Designing an antibody against monooxygenase ycnE

The target was monooxygenase ycnE from the bacterium Rothia; the sequence used may be one domain of it. The binding site ran across a helical stretch and the neighbouring strands, mixing nonpolar side chains with glutamines and acidic residues.

Target sequence: MIGVYAGVSVKPEHVEEFLASTPALVEASRKDAGNISYDFGPATGVPPAGEPRVFAFIERWESQQALEAHMATEHFGTAVKTWEPLLAAELDVRIFEM

The binder was an antibody Fv, starting as: VH: QVQLQESGPGLVKPSETLSLTCTVSGFIVSDDSWHWVRQAPGKGLEWLGVIDDKGNTYYNTPFTSRLTISVDTSKNQFSLKLSSVTAADTAVYYCARQLVLALDHWGQGTLVTVSS VL: EIVLTQSPDFQSVTPKEKVTITCRASQSVIFLLHWYQQKPDQSPKLLIKHAKNLDSGIPSRFSGSGSGTDFTLTINSLEAEDAATYYCQQLSGGVVTFGQGTKLEIK

The two are predicted to dock like this:
């Protein structure tokens, strides 16, 4: 089983645009073969004014092959491309064997 | 105690078939994707091909007519056969494990010389 | 096929120097770019995976950055043992490509 943490740091002026993109990604990703869970939410706490807003995707996949196939999908590629101008920092992706 | 180890003849005659085996410890060969990569003396890394956990193979274009990669689950091994070799196939041959699109474990490499 | 082009091909470096190596992909690989270190007469060793994540046991002087098509490997304070050839790698559609390599030598 493979666990994934994907941390997303979003420019404060782009939070609404970013959030608009996430429901479609979550719905499609939960239908990808071998997905056990695919969850999205904001970091707890209130960020200082003008600072980036942080979100995370927390995922579980049956196998590395399932995760690799997910990352090759159009909905994944489109989401990451759409996010590129919205992020305050590069994606923080961590992958775990569990 | 993870280990990949290449084995096979170090000398192969031109026009013959180069045959190598990678013995895998610490992983189950049928659970992962496995690569062969080579390096000619003084040259960069050249990817040869992969066999996935379902037995599907993907070969680098120059090798599609000469290369076969296979798995032996009973011995926990995977193998390379490269037919019709020439001096240009002289290289160090590495086996490697795929983990989420990276190659995280490599064998020590084995030099194969193609010579008369 | 996705072509990876590294820069520079060779660099002479001094200990404690900050060293930057680049890799450019002909198409976007998102964050799915990996770096390897190969010392003379050794097999390649995974250094950085997924653009910026250090593999287990890799010293913190190494870092990676970039996304899409442009990626950077940085050695923040070079040590003599870092003299090696460095390769970037991607895997997409079942096909692996490597950059041509960047050789670092100690002055």
């Amino acid at each position: 089983m493979i666990g994934v943490y994907a941390g997303v740091s979003v420019k404060p002026e782009h939070v609404e645009e970013f959030l608009a993109s996430t429901p479609a990604l979550v719905e499609a990703s939960r239908k990808d073969a071998g997905n056990i869970s695919y969850d999205f939410g904001p970091a707890t706490g209130v960020p200082p004014a003008g600072e980036p807003r942080v979100f995370a995707f927390i995922e579980r996949w049956e196998s590395q092959q399932a995760l690799e196939a997910h990352m090759a999908t159009e909905h994944f590629g489109t989401a990451v491309k759409t996010w590129e101008p919205l992020l305050a920092a590069e994606l923080d992706v961590r992958i775990f064997e569990m | 105690q993870v280990q990949l180890q290449e084995s096979g003849p170090g000398l192969v005659k031109p026009s013959e078939t180069l045959s190598l085996t990678c013995t895998v410890s610490g992983f189950i060969v049928s659970d992962d994707s496995w690569h062969w990569v080579r390096q000619a003396p003084g040259k960069g890394l050249e990817w040869l091909g992969v066999i996935d956990d379902k037995g599907n193979t993907y070969y680098n274009t120059p090798f599609t007519s000469r290369l076969t990669i296979s798995v032996d689950t009973s011995k926990n091994q995977f193998s390379l056969k490269l037919s019709s070799v020439t001096a240009a196939d002289t290289a160090v041959y590495y086996c490697a494990r795929q983990l989420v699109l990276a190659l995280d474990h490599w064998g020590q490499g084995t030099l194969v010389t193609v010579s008369s | 096929e996705i072509v990876l082009t590294q820069s520079p091909d060779f660099q002479s470096v001094t200990p404690k120097e900050k060293v930057t190596i680049t890799c450019r992909a002909s198409q976007s690989v998102i964050f799915l770019l990996h770096w390897y270190q190969q010392k003379p007469d050794q097999s390649p060793k995974l250094l950085i995976k997924h653009a910026k994540n250090l593999d287990s046991g890799i010293p913190s002087r190494f870092s990676g950055s970039g996304s899409g098509t442009d990626f950077t490997l940085t050695i923040n304070s070079l040590e003599a043992e870092d003299a090696a050839t460095y390769y970037c790698q991607q895997l997409s559609g079942g096909v692996v490509t490597f950059g041509q390599g960047t050789k670092l030598e100690i002055k």

All structures and outcomes here were computed predictions, untested by experiment. Numbering is sequential along each chain. Antibody residues are marked heavy or light, and unmarked residues belong to the target.

In the starting model, heavy CDR-H3 hydrogen bonded to target Q64 and E68. Light CDR-L1 covered a nonpolar patch formed by M71, F76, V80, L91 and V93, while light CDR-L2 bonded to the backbone of L91 and V93. Each candidate was made from the running best, initially the starting design, and compared with it.

1. The predicted effect of heavy D31T and heavy R97L on binding was a large reduction. Heavy D31 had made a backbone hydrogen bond to target Q65, and heavy R97 a salt bridge with E97. The candidate could not be placed on the target with confidence. Leucine cannot form a salt bridge, but either substitution could have been responsible, and neither was kept.

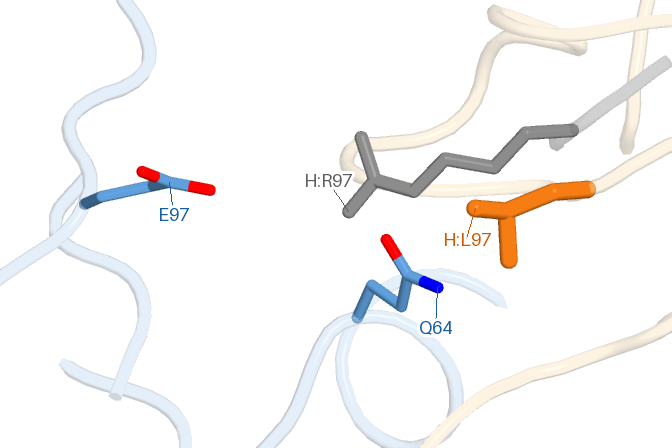
Heavy R97L is shown near target Q64 and E97, with the old side chain gray, the new one orange and target residues blue. Only one of the repeated predictions is pictured each time, with dashes for its possible hydrogen bonds; the text goes by what most predictions agree on, which may be fewer bonds.

2. With heavy V100K installed, the antibody was predicted to be a far inferior binder. This CDR-H3 valine had rested against target L67 and I95 and made backbone hydrogen bonds to Q64 and E68. No reliable binding arrangement emerged with lysine, whose long, charged side chain probably suited the nonpolar surroundings poorly. Valine stayed.

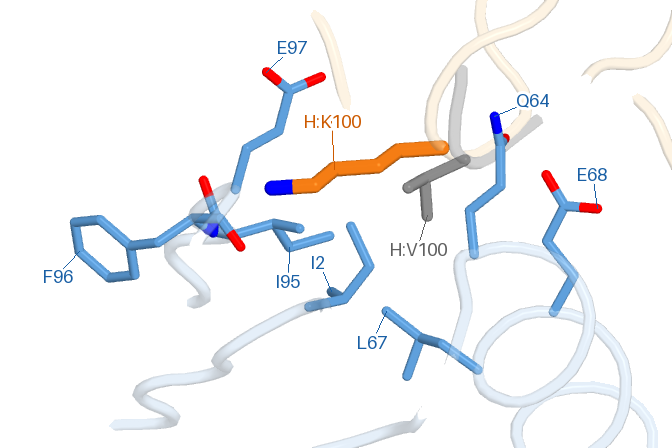
Heavy V100K is overlaid on the earlier pose among target Q64, L67, E68 and I95.

3. Making heavy Q98E and light I30S together severely compromised modelled binding. Heavy Q98 had hydrogen bonded to target E68 and, through its backbone, to Q64, while light I30 lay against F76 and V80. The candidate's placement was uncertain, and it was dropped. Repulsion between two glutamates and the loss of nonpolar contact with serine were both plausible causes.

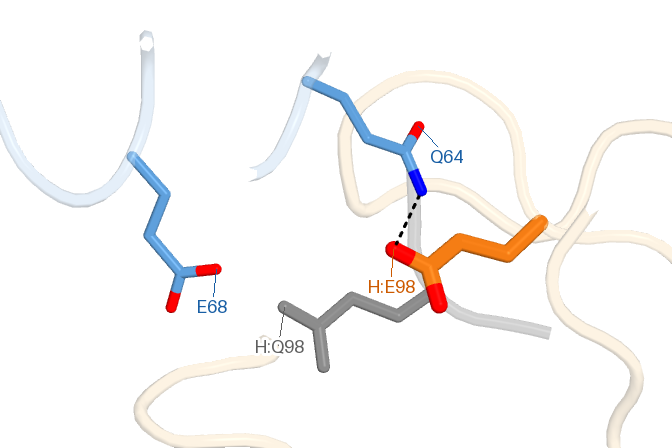
Heavy Q98E is shown with target Q64 and E68.

4. Judged against the running best, heavy V100H with light K52N brought a large reduction in predicted binding. Histidine put a polar ring where valine had met target L67 and I95. Asparagine shortened a CDR-L2 side chain that had bonded to the L91 backbone and leaned on D92. With no dependable model of the complex, the effects could not be separated, and the pair was discarded.

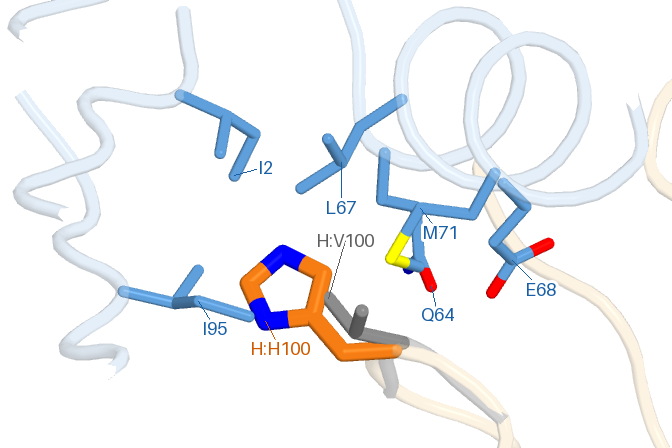
Heavy V100H is overlaid on the earlier pose beside target Q64, L67, E68 and I95.

5. With heavy L99F installed, the antibody was predicted to be a superior binder. The CDR-H3 leucine had only grazed target Q64, E68 and E97, whereas phenylalanine packed against I2, Q64, I95 and E97. The broader, flat ring appeared to fill space between the target's helix and strands that leucine had left open. This candidate became the running best.

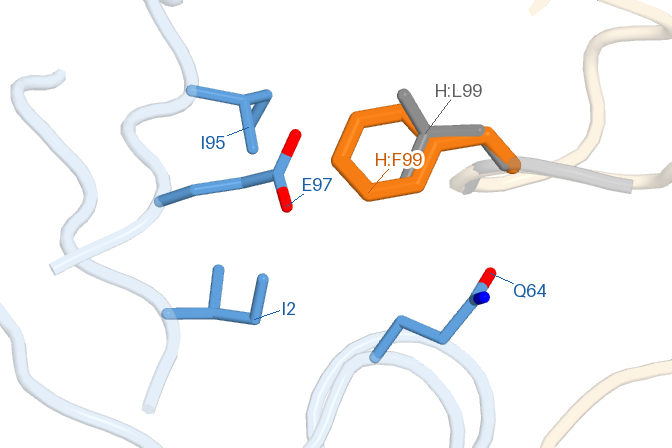
Heavy L99F is shown among target I2, Q64, I95 and E97.

6. Making heavy R97Y left modelled binding about the same. In the running best, this arginine no longer formed its salt bridge and only brushed target Q64. Tyrosine hydrogen bonded to Q64, and heavy D32 gained a bond to Q65. Such bonds may add little because polar groups must give up water to form them. The running best kept its arginine.

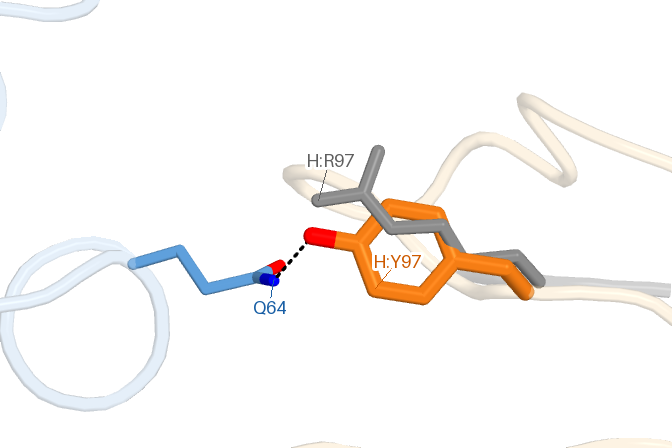
Heavy R97Y is shown beside target Q64.

7. The predicted effect of light K52N alone was an improvement in binding. Asparagine retained the hydrogen bond to the target L91 backbone and exchanged packing against D92 for a bond to E90. Elsewhere, heavy L101 gained contact with M71, light I30 with K81, and light F31 with V80. The short, neutral amide seemed well matched to this target loop, and the candidate became the running best. In hindsight, heavy V100H was the likelier problem in candidate 4.

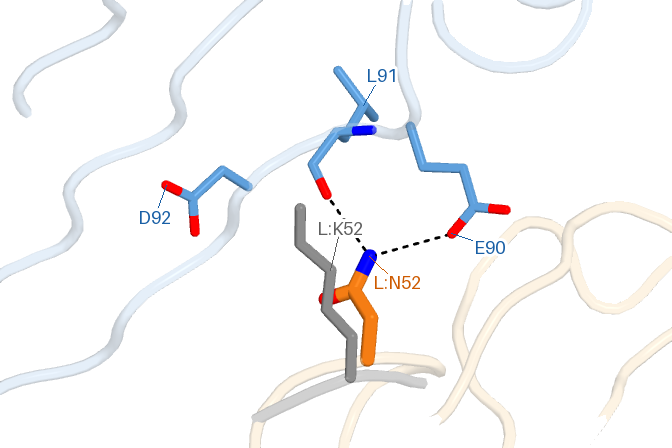
Light K52N is shown with target E90, L91 and D92.

8. Carrying heavy D53L and heavy L101I, the antibody was expected to be a much poorer binder. Heavy D53 in CDR-H2 had touched target Q65. Heavy L101 had packed against E68 and M71 and made a backbone hydrogen bond to E68. The candidate had no trustworthy placement and was set aside. Isoleucine branches closer to the backbone and may have disturbed that bond, though the loss of aspartate could also have mattered.

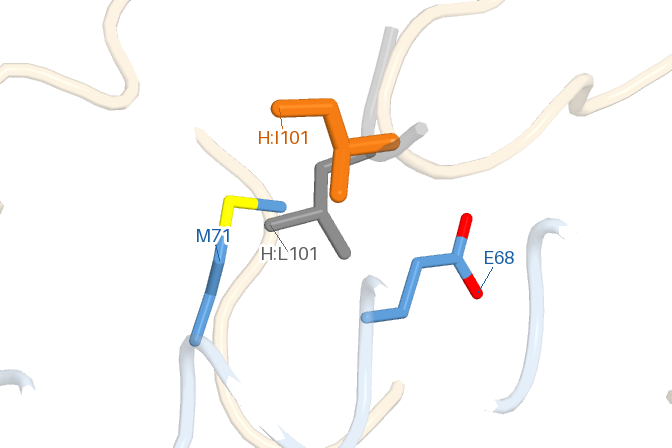
Heavy L101I is overlaid on the earlier pose next to target E68 and M71.

9. Making light I30M and light N53Q together improved modelled binding. Methionine stayed against target F76 and V80 but lacked isoleucine's contact with K81, and light F31 lost contact with V80. Glutamine replaced a hydrogen bond to the V93 backbone with one to D92, and packed against V93. Methionine's flexibility or glutamine's extra reach may have helped, but neither was tested alone. Both entered the running best.

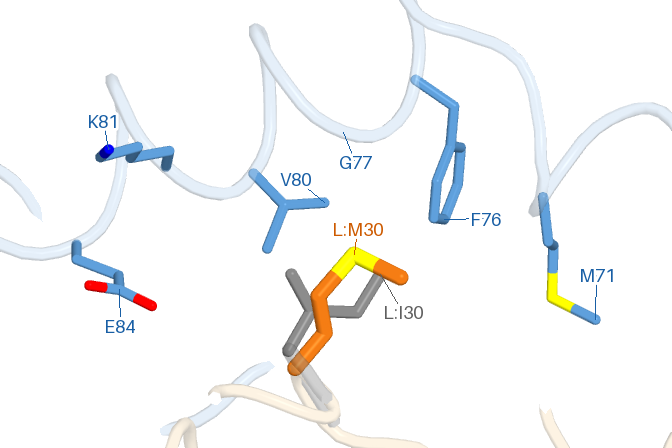
Light I30M is shown near target F76, V80 and K81.

10. The effect of heavy V100F on computed binding was a large reduction. Valine had contacted target L67 and made backbone hydrogen bonds to Q64 and E68. Phenylalanine touched I2, Q64, L67 and I95 but kept only the bond to E68. Heavy D32 also lost its bond to Q64, and heavy F99 its packing against I2 and Q64. Light S28 gained contacts with K81 and E84, and light M30 with G77, evidently without compensating. The new ring probably crowded its neighbours out of useful interactions, and it was not kept.

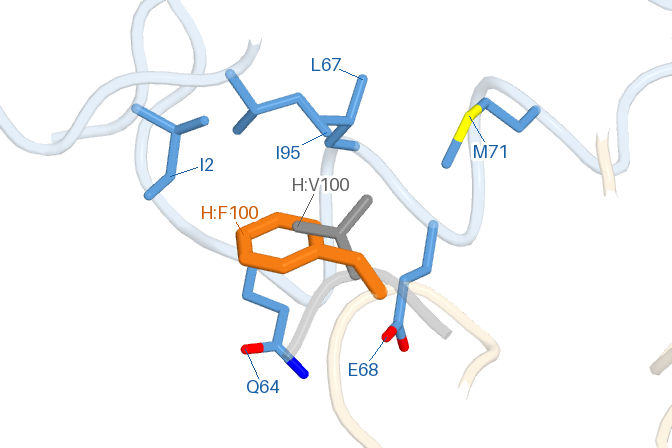
Heavy V100F is shown among target I2, Q64, L67, E68 and I95.

11. With heavy V100N installed, the antibody was predicted to bind far less well. Valine's contact with target L67 and its backbone bonds gave way to an unresolved binding arrangement. Asparagine is close to valine in size but polar, suggesting that this position needed nonpolar character as well as compactness. Valine was retained.

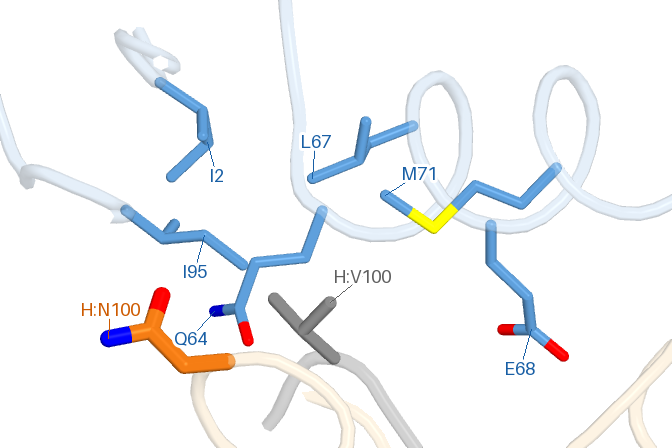
Heavy V100N is shown with target Q64, L67, E68 and I95.

12. Introducing heavy F99K and heavy L101H badly compromised predicted binding. Lysine removed the ring that had lain against target I2, Q64, I95 and E97, and histidine replaced the leucine beside E68. No convincing complex was obtained. Either change toward polarity could have undone CDR-H3 packing, despite the nearby acidic residues, and both were dropped.

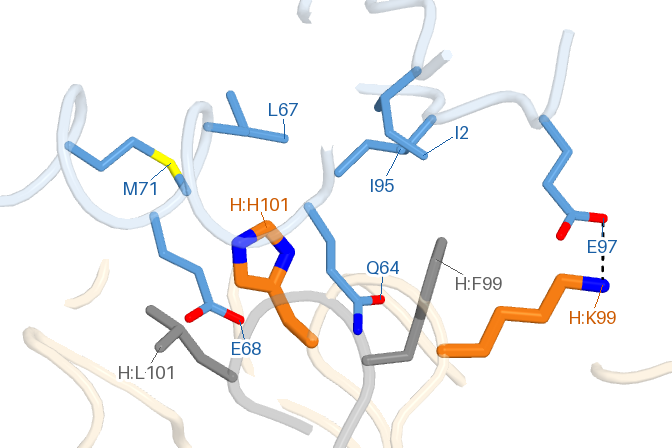
Heavy F99K and heavy L101H are shown with target I2, Q64, E68, I95 and E97.

13. The predicted effect of light N52D on binding was a steep reduction. Asparagine had hydrogen bonded to target E90 and the L91 backbone, whereas aspartate put a negative charge close to E90. Light Q53 lost its contacts with D92 and V93, although heavy V100 regained contact with I95. Since asparagine and aspartate are nearly the same shape, repulsion and the loss of a hydrogen bond donor were the likely causes. Asparagine stayed.

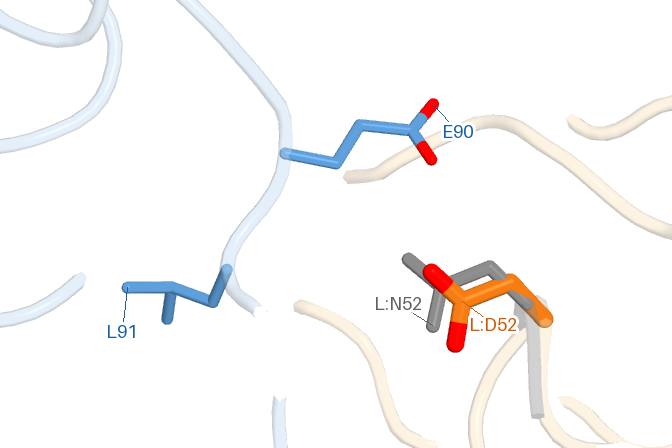
Light N52D is shown beside target E90 and L91.

14. With heavy V100P and light N52Y installed, the antibody was modelled as a far inferior binder. Proline lacks a backbone NH, and it replaced a valine whose backbone had bonded to target Q64 and E68. Tyrosine put a bulky ring where asparagine had met E90 and L91. Either could explain why the candidate had no well-defined placement, and neither was carried forward.

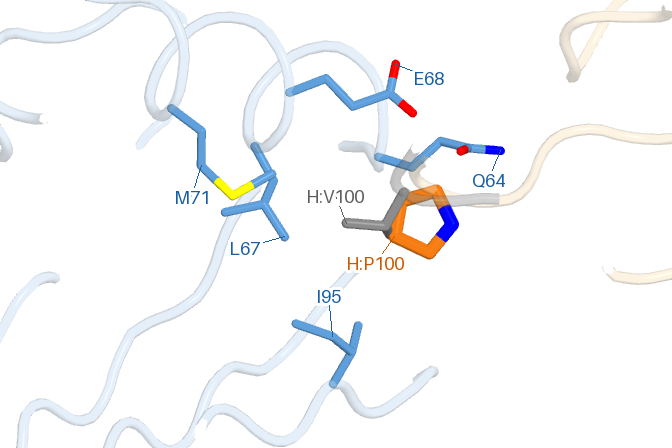
Heavy V100P is overlaid on the earlier pose near target Q64, L67 and E68.

15. Making heavy D31P and light F31A greatly weakened predicted binding. Heavy D31 in CDR-H1 had made a backbone bond to target Q65, and light F31 had covered M71, F76, L91 and V93. The new complex was too uncertain to interpret. Proline may have reshaped its loop, or alanine may have left the nonpolar patch uncovered. The pair was discarded.

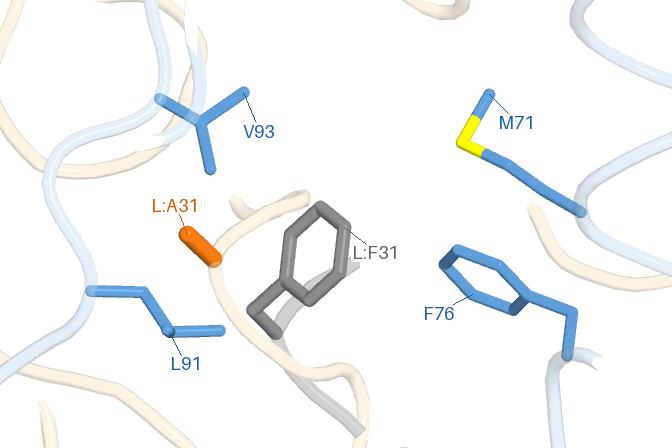
Light F31A is shown among target M71, F76, L91 and V93.

16. Against the running best, the effect of heavy V100K with light F31D was a large reduction in computed binding. Both substitutions put charges where nonpolar side chains had met the target, one at L67 and the other at M71, F76, L91 and V93. No reliable placement was found, and neither was kept. The lysine alone had been damaging in candidate 2, so this result said little about the aspartate.

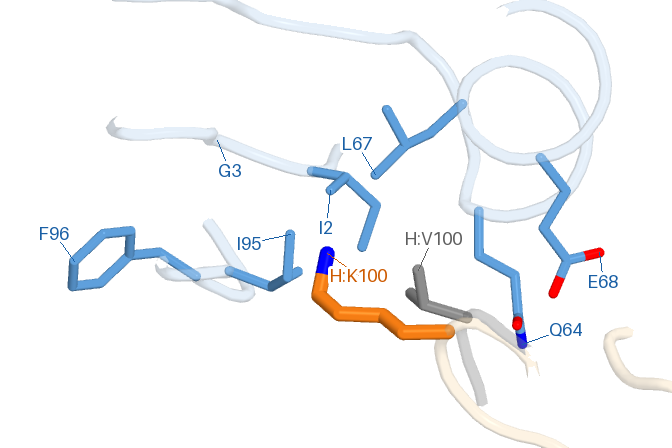
Heavy V100K is overlaid on the earlier pose with target I2, Q64, L67, E68 and I95.

17. With heavy F99L and light M30I restoring two starting residues, the antibody was predicted to be a much weaker binder. Leucine merely skimmed target Q64 and E68, giving up the ring's packing. Isoleucine kept F76 and V80 and regained K81, while light F31 gained V80 but lost M71. Candidate 5 suggested that losing the ring contributed, but the methionine's share remained unknown. The running best was unchanged.

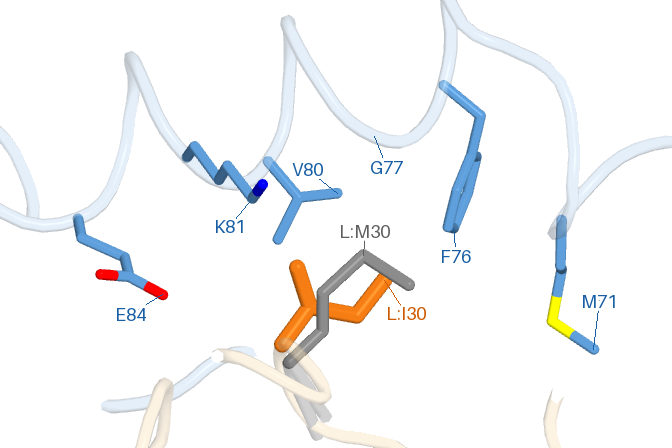
Light M30I is shown near target F76, V80 and K81.

18. Making light F31D alone severely compromised modelled binding. Without the ring that had covered target M71, F76, L91 and V93, the antibody could not be positioned with confidence. A short, charged side chain would probably leave this patch unfilled and be costly to bury. Phenylalanine stayed.

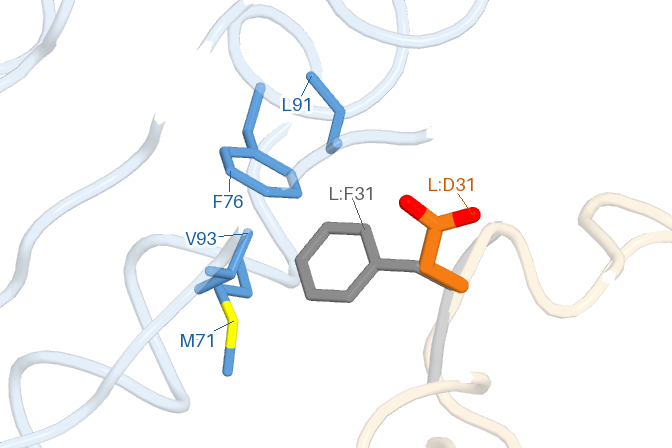
Light F31D is overlaid on the earlier pose among target M71, F76, L91 and V93.

The overall best was candidate 9, carrying heavy L99F with light I30M, light K52N and light N53Q. It was predicted to bind far better than the starting design, and its interface was modelled with confidence.

Final design: VH: QVQLQESGPGLVKPSETLSLTCTVSGFIVSDDSWHWVRQAPGKGLEWLGVIDDKGNTYYNTPFTSRLTISVDTSKNQFSLKLSSVTAADTAVYYCARQFVLALDHWGQGTLVTVSS VL: EIVLTQSPDFQSVTPKEKVTITCRASQSVMFLLHWYQQKPDQSPKLLIKHANQLDSGIPSRFSGSGSGTDFTLTINSLEAEDAATYYCQQLSGGVVTFGQGTKLEIK

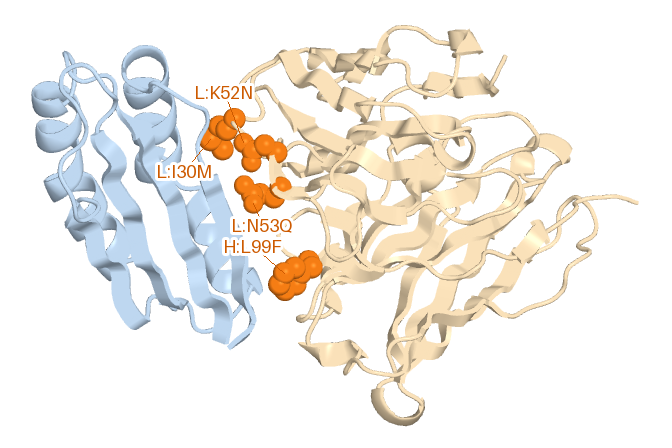
The whole final complex is shown with the target pale blue, the binder pale orange and side chains that differ from the start as orange spheres.

The predictions favored a closely fitted heavy CDR-H3. Heavy position 99 did best with an aromatic ring against target I2, Q64, I95 and E97, and heavy position 100 with a compact, nonpolar valine against L67. Heavy Q98, heavy V100 and heavy L101 together supplied hydrogen bonds to Q64 and E68, although the glutamine and leucine were changed only in pairs. Heavy position 97 accepted arginine or tyrosine.

On the light chain, the predictions favored phenylalanine at position 31 over target M71, F76, L91 and V93, and a short, neutral amide at light position 52 beside E90 and L91. Light M30 against F76 and V80 and light Q53 against D92 and V93 were favored as a pair. The clearest things to avoid were charge, polarity or bulk at heavy position 100, an acid in place of the light F31 ring, and a negative charge beside target E90.